Engineer: How does a nanobody grip a surface where exposed rings sit among charged side chains? The target is the UPF0248 protein Ferp_1096 from Archaeoglobales.

Target sequence: MRKYSLRDLINKVIWHPELDRKKLEIRFIDRPEGVSAIRGDEIEEVGHKFVFAHVPIPYHRIVEVRYDGKVIWRKGEKVDLSRI

Starting nanobody, numbered sequentially rather than by an antibody scheme: EVQLVESGGGLVQPGGSLRLSCAASGVTSSNVSTGWFRQAPGKGREFVATHLAYGSLSRTNYADSVKGRFTISRDNAGNSVYLQMNSLRAEDTAVYYCLFYVFDPDDPYVGDTYWGQGTQVTVSS

The predicted pose of the binder on its target:
Amino acid sequence: MRKYSLRDLINKVIWHPELDRKKLEIRFIDRPEGVSAIRGDEIEEVGHKFVFAHVPIPYHRIVEVRYDGKVIWRKGEKVDLSRI
Amino acid sequence: EVQLVESGGGLVQPGGSLRLSCAASGVTSSNVSTGWFRQAPGKGREFVATHLAYGSLSRTNYADSVKGRFTISRDNAGNSVYLQMNSLRAEDTAVYYCLFYVFDPDDPYVGDTYWGQGTQVTVSS
Repeated sequence: MRKYSLRDLINKVIWHPELDRKKLEIRFIDRPEGVSAIRGDEIEEVGHKFVFAHVPIPYHRIVEVRYDGKVIWRKGEKVDLSRI
Repeated sequence: EVQLVESGGGLVQPGGSLRLSCAASGVTSSNVSTGWFRQAPGKGREFVATHLAYGSLSRTNYADSVKGRFTISRDNAGNSVYLQMNSLRAEDTAVYYCLFYVFDPDDPYVGDTYWGQGTQVTVSS
């Protein structure tokens, strides 16, 4: 049985034709302000260790992922690809 | 091993056209999403166009800055992707990268991203 990563969740949203990356929101710990967010259309690359936008975001700083306003993952949870 | 080779870049005058090609080898999955990104000096890599595909579903998307001027297309076998660039402007100057996201043939929820080496497009009078 395959265990899915946060990278797999993000890639599903941005590369499947049924999903819209503009509805993806990634919330992460940002040193200057505590928690910041990026949208899926700001993502330049979904790397193995980082999500790259205008800044590199390591996966361990990601605290929440939302799709279309609904939380689909929180830090500490297993990734569940059936929720999207 | 998946390998991508871009071609078709060059120097053109404003208002000119170029057609970029990206040939893929080693792709074993029938489900592939593709796209073009570009990077100008001192800037991040910018989304230009994507052709998203899975099964019989497909959808194209374009950055607002290129909509109406650029057209992404694929051949029927899915091994090549093209970017037709018309009405080129100085701000289109960048290295253009093709990308394939290849879905895993045994698990529809995962895949891998492959990038080409890039091809330079320069728009200058």

Analyst: It has to cover the rings while leaving polar groups with partners or water. Here CDR2 and CDR3 surround the target's Trp15, His16 and Pro17, and CDR3 also reaches its Tyr4 and Lys12. Every structure and binding outcome here is a prediction, with no measurement behind it.

Engineer: What does Y54A+Y101L+Y109F do in the first round?

Analyst: It is predicted to weaken binding greatly, leaving no reliable pose. Tyr54 in CDR2 covered the target's His16 and Pro17. In CDR3, Tyr101 covered its Asn11 and Trp15, and Tyr109 its Tyr4, Lys12 and Leu81. Two rings and three hydroxyls disappear together, so no single loss can be blamed.

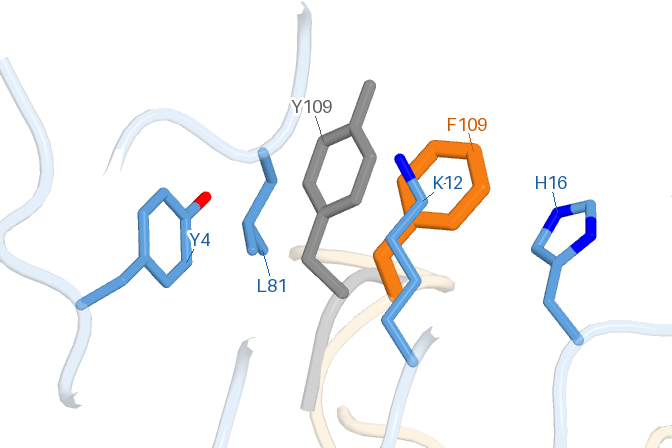
Y109F near the target's Tyr4, Lys12, His16 and Leu81, with the old side chain gray, the new one orange and target residues blue. Dashes in these pictures mark polar contacts in a single prediction; some don't hold up in repeat predictions, and the text doesn't count them.

Engineer: And S33I, in CDR1?

Analyst: Predicted affinity decreases sharply, with no dependable pose. Ser33 hydrogen-bonds to the backbone of the target's Trp15, which an isoleucine side chain cannot do.

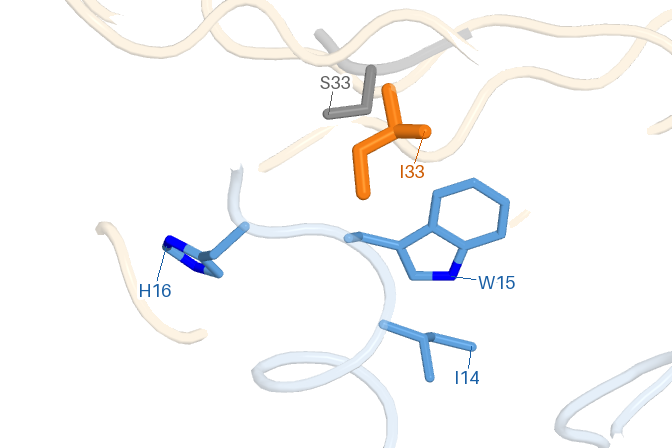
S33I laid onto the earlier pose, beside the target's Ile14, Trp15 and His16.

Engineer: What about S33W?

Analyst: It is a far poorer predicted binder, also without a trustworthy pose. The bulky indole probably cannot fit where serine meets the target's backbone.

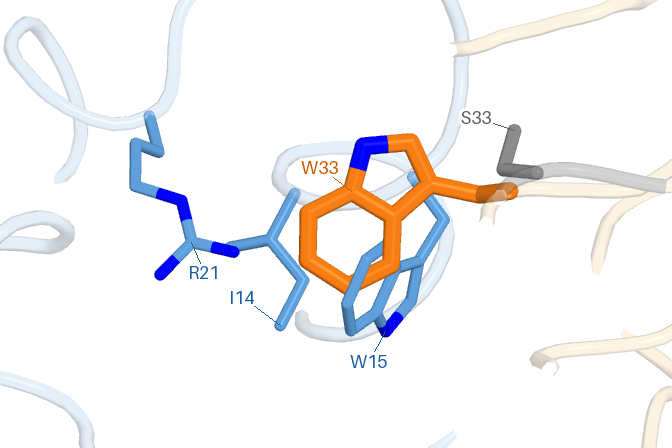
S33W laid onto the earlier pose, near the target's Ile14, Trp15 and Arg21.

Engineer: How does T50L fare in CDR2?

Analyst: Predicted binding is essentially unchanged. Thr50 only grazes the target's Trp15, while leucine rests against it. The extra contact brings no evident gain, so the starting design stays.

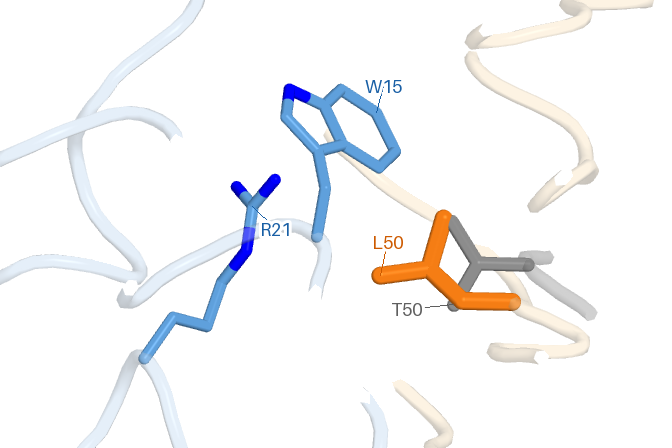
T50L with the target's Trp15 and Arg21.

Engineer: And V110Y+G111Y+T113D in CDR3?

Analyst: Predicted affinity falls steeply, and no convincing pose emerges. Val110 lay against the target's Arg2, Tyr4 and Asp8, while Gly111 brushed its Arg7 and Thr113 its Trp15. Two added rings may crowd the loop, or aspartate may sit badly beside the indole.

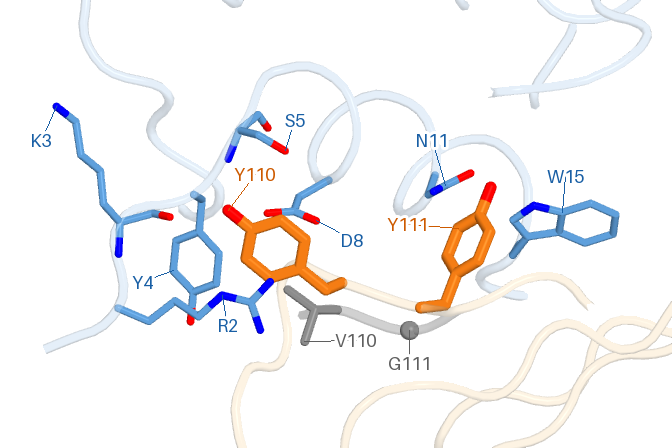
V110Y and G111Y laid onto the earlier pose, near target residues including Arg2, Tyr4, Asp8 and Trp15.

Engineer: What happens with S33N?

Analyst: It is predicted to weaken binding. Asparagine keeps the backbone hydrogen bond and adds packing on the target's Trp15, but the binder's Val110 loses the target's Arg2 and Tyr4. Even a modestly larger polar group may shift how the nanobody sits.

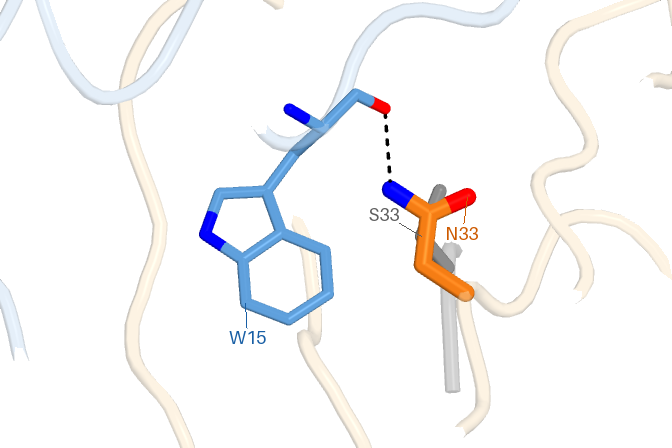
S33N beside the target's Trp15.

Engineer: What does Y109Q do?

Analyst: Predicted affinity increases. Glutamine gives up tyrosine's contact with the target's Tyr4, keeps its Leu81, and hydrogen-bonds to its Lys12. A polar partner plausibly suits that lysine better than a ring does. This becomes the best design so far.

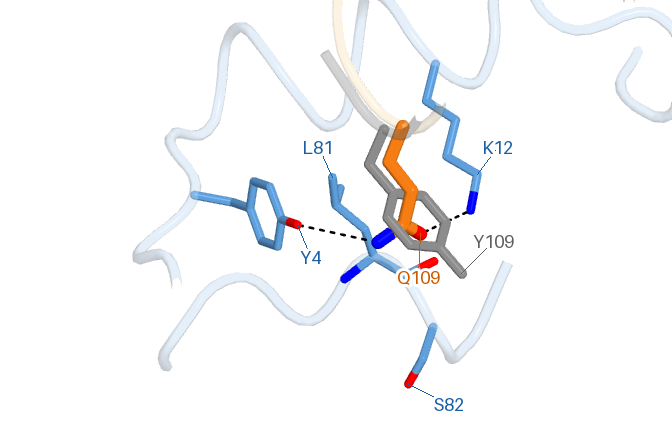
Y109Q among the target's Tyr4, Lys12, Leu81 and Ser82.

Engineer: And R59M+L99V on top of that?

Analyst: The pair is predicted to strengthen binding, and both changes carry forward. In CDR2, Arg59 hydrogen-bonded to the backbone of the target's Pro17 and Leu19, whereas methionine lies against the proline. In CDR3, the smaller Val99 still touches the target's Trp15. Nonpolar packing may repay the lost hydrogen bonds, though either change could be responsible.

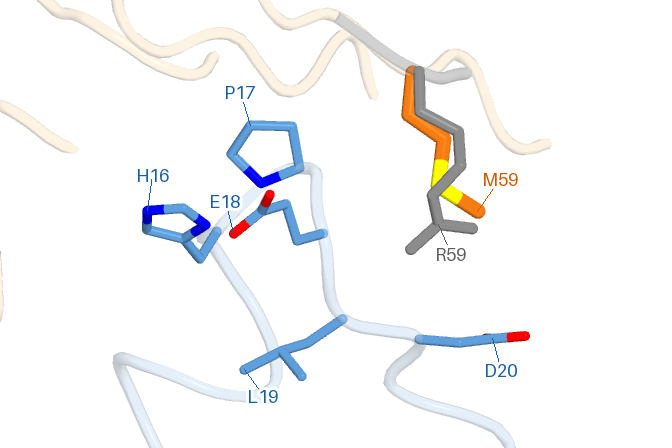
R59M beside the target's stretch from His16 to Asp20.

Engineer: How about Y54H?

Analyst: Predicted affinity holds about level, so tyrosine stays. By now Tyr54 covers only the target's Pro17. Histidine reaches its His16 too, but the binder's Thr113 loses the target's Trp15. Either ring seems acceptable.

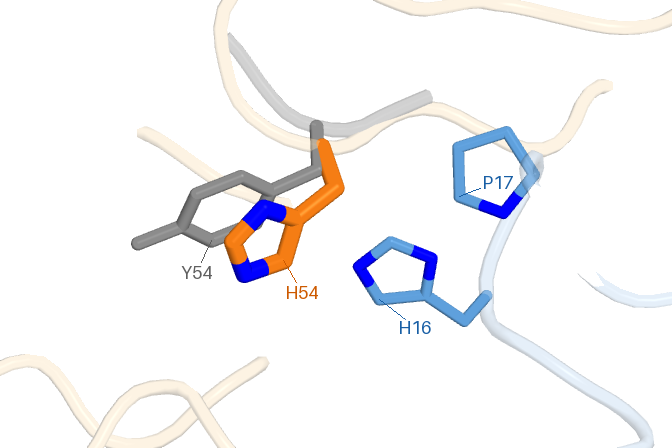
Y54H with the target's His16 and Pro17.

Engineer: What comes of Y101F?

Analyst: It is a much poorer predicted binder. The nanobody docks differently, with residue 101 leaving the target's Asn11 and Trp15 for its Val55 and Pro56. Only a hydroxyl is removed, so polarity may matter here, though the contacts show no hydrogen bond to explain it.

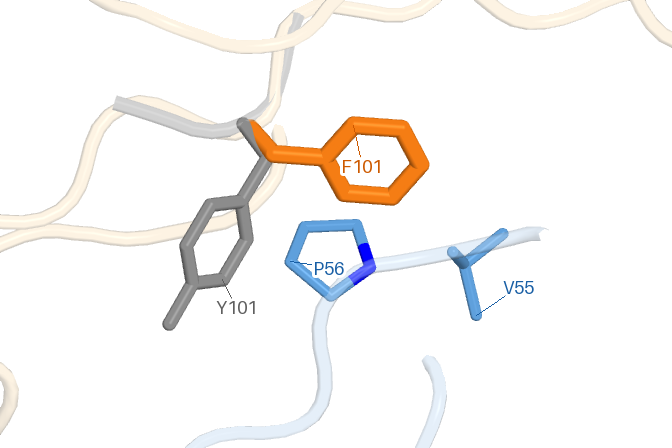
Y101F near the target's Val55 and Pro56, with the old binder laid onto the new pose.

Engineer: And S58L+Y101W?

Analyst: Predicted affinity decreases greatly. The pose shifts again, placing Trp101 on the target's Val55 and Pro56. In CDR2, Ser58 skimmed the target's Pro17, while leucine finds no lasting contact. The resemblance to Y101F points toward position 101, without clearing S58L.

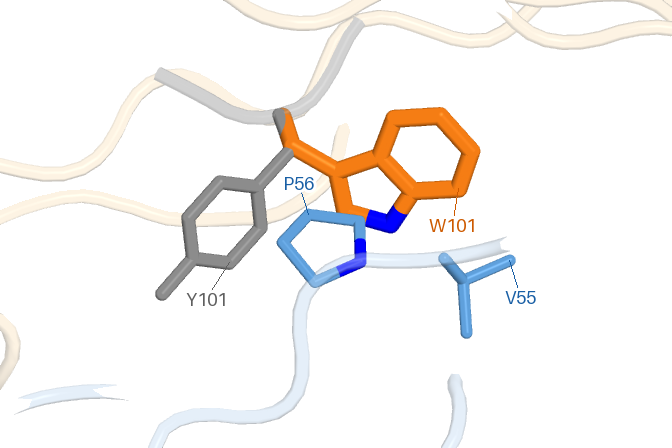
Y101W near the target's Val55 and Pro56, with the old binder laid onto the new pose.

Engineer: What does L52F+L57I+Q109R give?

Analyst: It is predicted to weaken binding severely. In CDR2, Leu52 spanned the target's Trp15, His16 and Pro17, but phenylalanine keeps only the proline. Ile57 loses leucine's hold on the target's Pro17 and Glu18. Arg109 abandons the target's Lys12 and Leu81 to hydrogen-bond with its Tyr4, perhaps repelled by the lysine. Any of these could contribute.

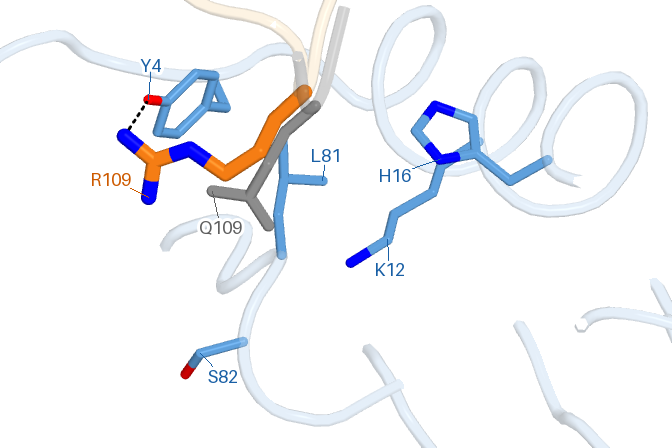
Q109R among the target's Tyr4, Lys12, His16, Leu81 and Ser82.

Engineer: And T34S+Y54H+Q109D?

Analyst: Predicted binding stays much the same, and nothing is adopted. Residue 34 in CDR1 remains at the fringe of the target's Trp15, and His54 again adds its His16. Asp109 turns the hydrogen bond with the target's Lys12 into a salt bridge, but the binder's Asp112 loses one with the target's Arg7, possibly cancelling the benefit.

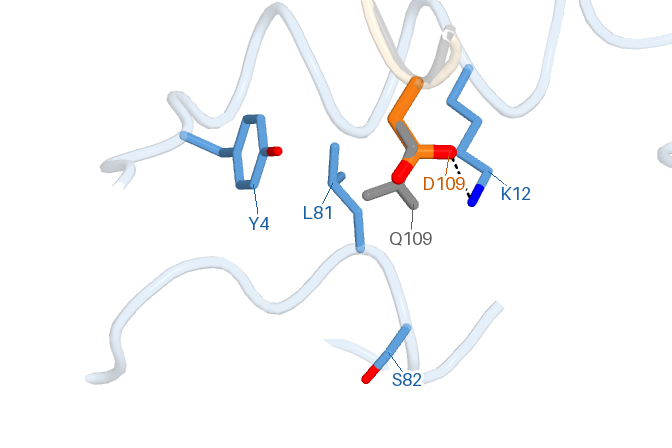
Q109D with the target's Tyr4, Lys12, Leu81 and Ser82.

Engineer: What about T34S alone?

Analyst: Predicted affinity hardly moves, so threonine stays. Both side chains only brush the target's Trp15, which suggests the methyl group matters little.

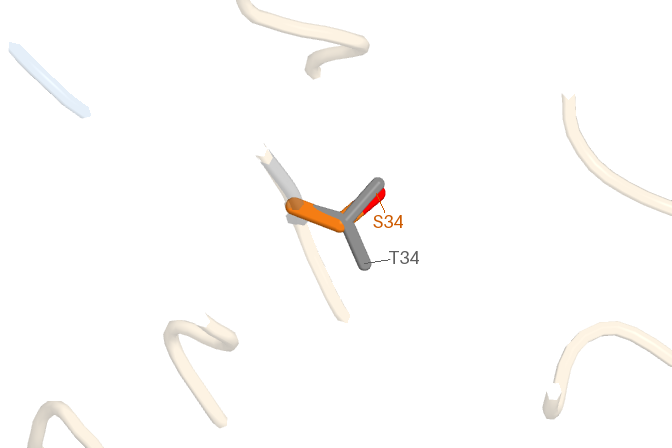
T34S, with no target residue close enough to be drawn.

Engineer: How does T50V+F103Q+P108S do?

Analyst: It is a far poorer predicted binder, with no credible pose. In CDR3, Phe103 leaned on the target's His16 and Pro108 grazed it, while Thr50 skirted the target's Trp15 and Arg21. Losing the aromatic ring or proline's stiffness could explain this, but neither is isolated.

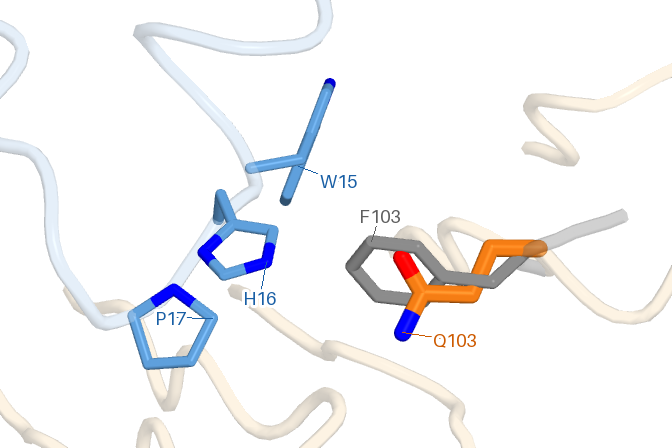
F103Q laid onto the earlier pose, near the target's Trp15, His16 and Pro17.

Engineer: And Y54W+Y101H+F103W?

Analyst: The combination is predicted to strengthen binding, and all three changes are kept. Trp54 covers the target's His16 as well as Pro17. Trp103 extends from its His16 to Lys12 and Trp15, while His101 retains tyrosine's contacts with its Asn11 and Trp15. Broader rings probably bury more surface while histidine preserves a polar ring at 101, but the credit cannot be divided.

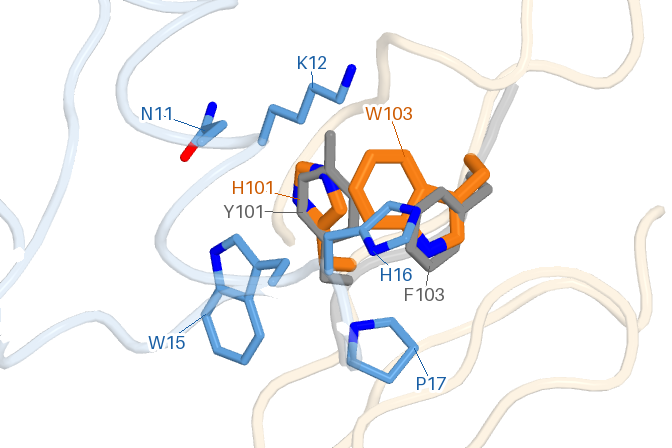
F103W and Y101H with the target's Asn11, Lys12, Trp15, His16 and Pro17.

Engineer: Which design comes out best overall?

Analyst: That one, carrying Y54W+R59M+L99V+Y101H+F103W+Y109Q. It is a far better predicted binder than the start, with a confidently modelled interface.

Final sequence: EVQLVESGGGLVQPGGSLRLSCAASGVTSSNVSTGWFRQAPGKGREFVATHLAWGSLSMTNYADSVKGRFTISRDNAGNSVYLQMNSLRAEDTAVYYCVFHVWDPDDPQVGDTYWGQGTQVTVSS

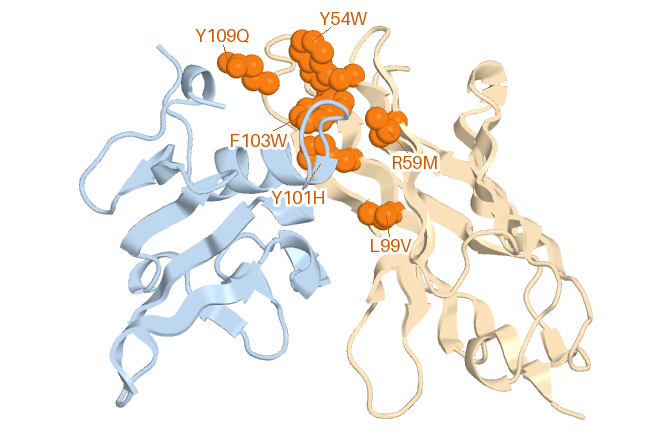
The whole final complex, with the target pale blue, the binder pale orange and side chains that differ from the start as orange spheres.

Engineer: So what does this target want from a binder?

Analyst: The predictions favor enclosing its Trp15, His16 and Pro17 with aliphatic side chains at binder positions 52, 57, 59 and 99, and broad rings at 54 and 103. They prefer a small hydrogen-bonding serine at 33, and tyrosine or histidine at 101. At 109 they favor glutamine for the target's Lys12, with aspartate apparently tolerated. Around the rim, the binder's Asp107 and Asp112 pair with the target's Arg2 and Arg7, Val110 rests on its Tyr4 and Asp8, and framework Arg45 makes a backbone hydrogen bond to its Glu44.

The predictions argue against anything larger at 33 and against phenylalanine at 101. Less certainly, since these changes came in combinations, they discourage tryptophan at 101, arginine at 109, bulk at 110 and 111, reshaping Leu52 and Leu57, and removing the ring at 103.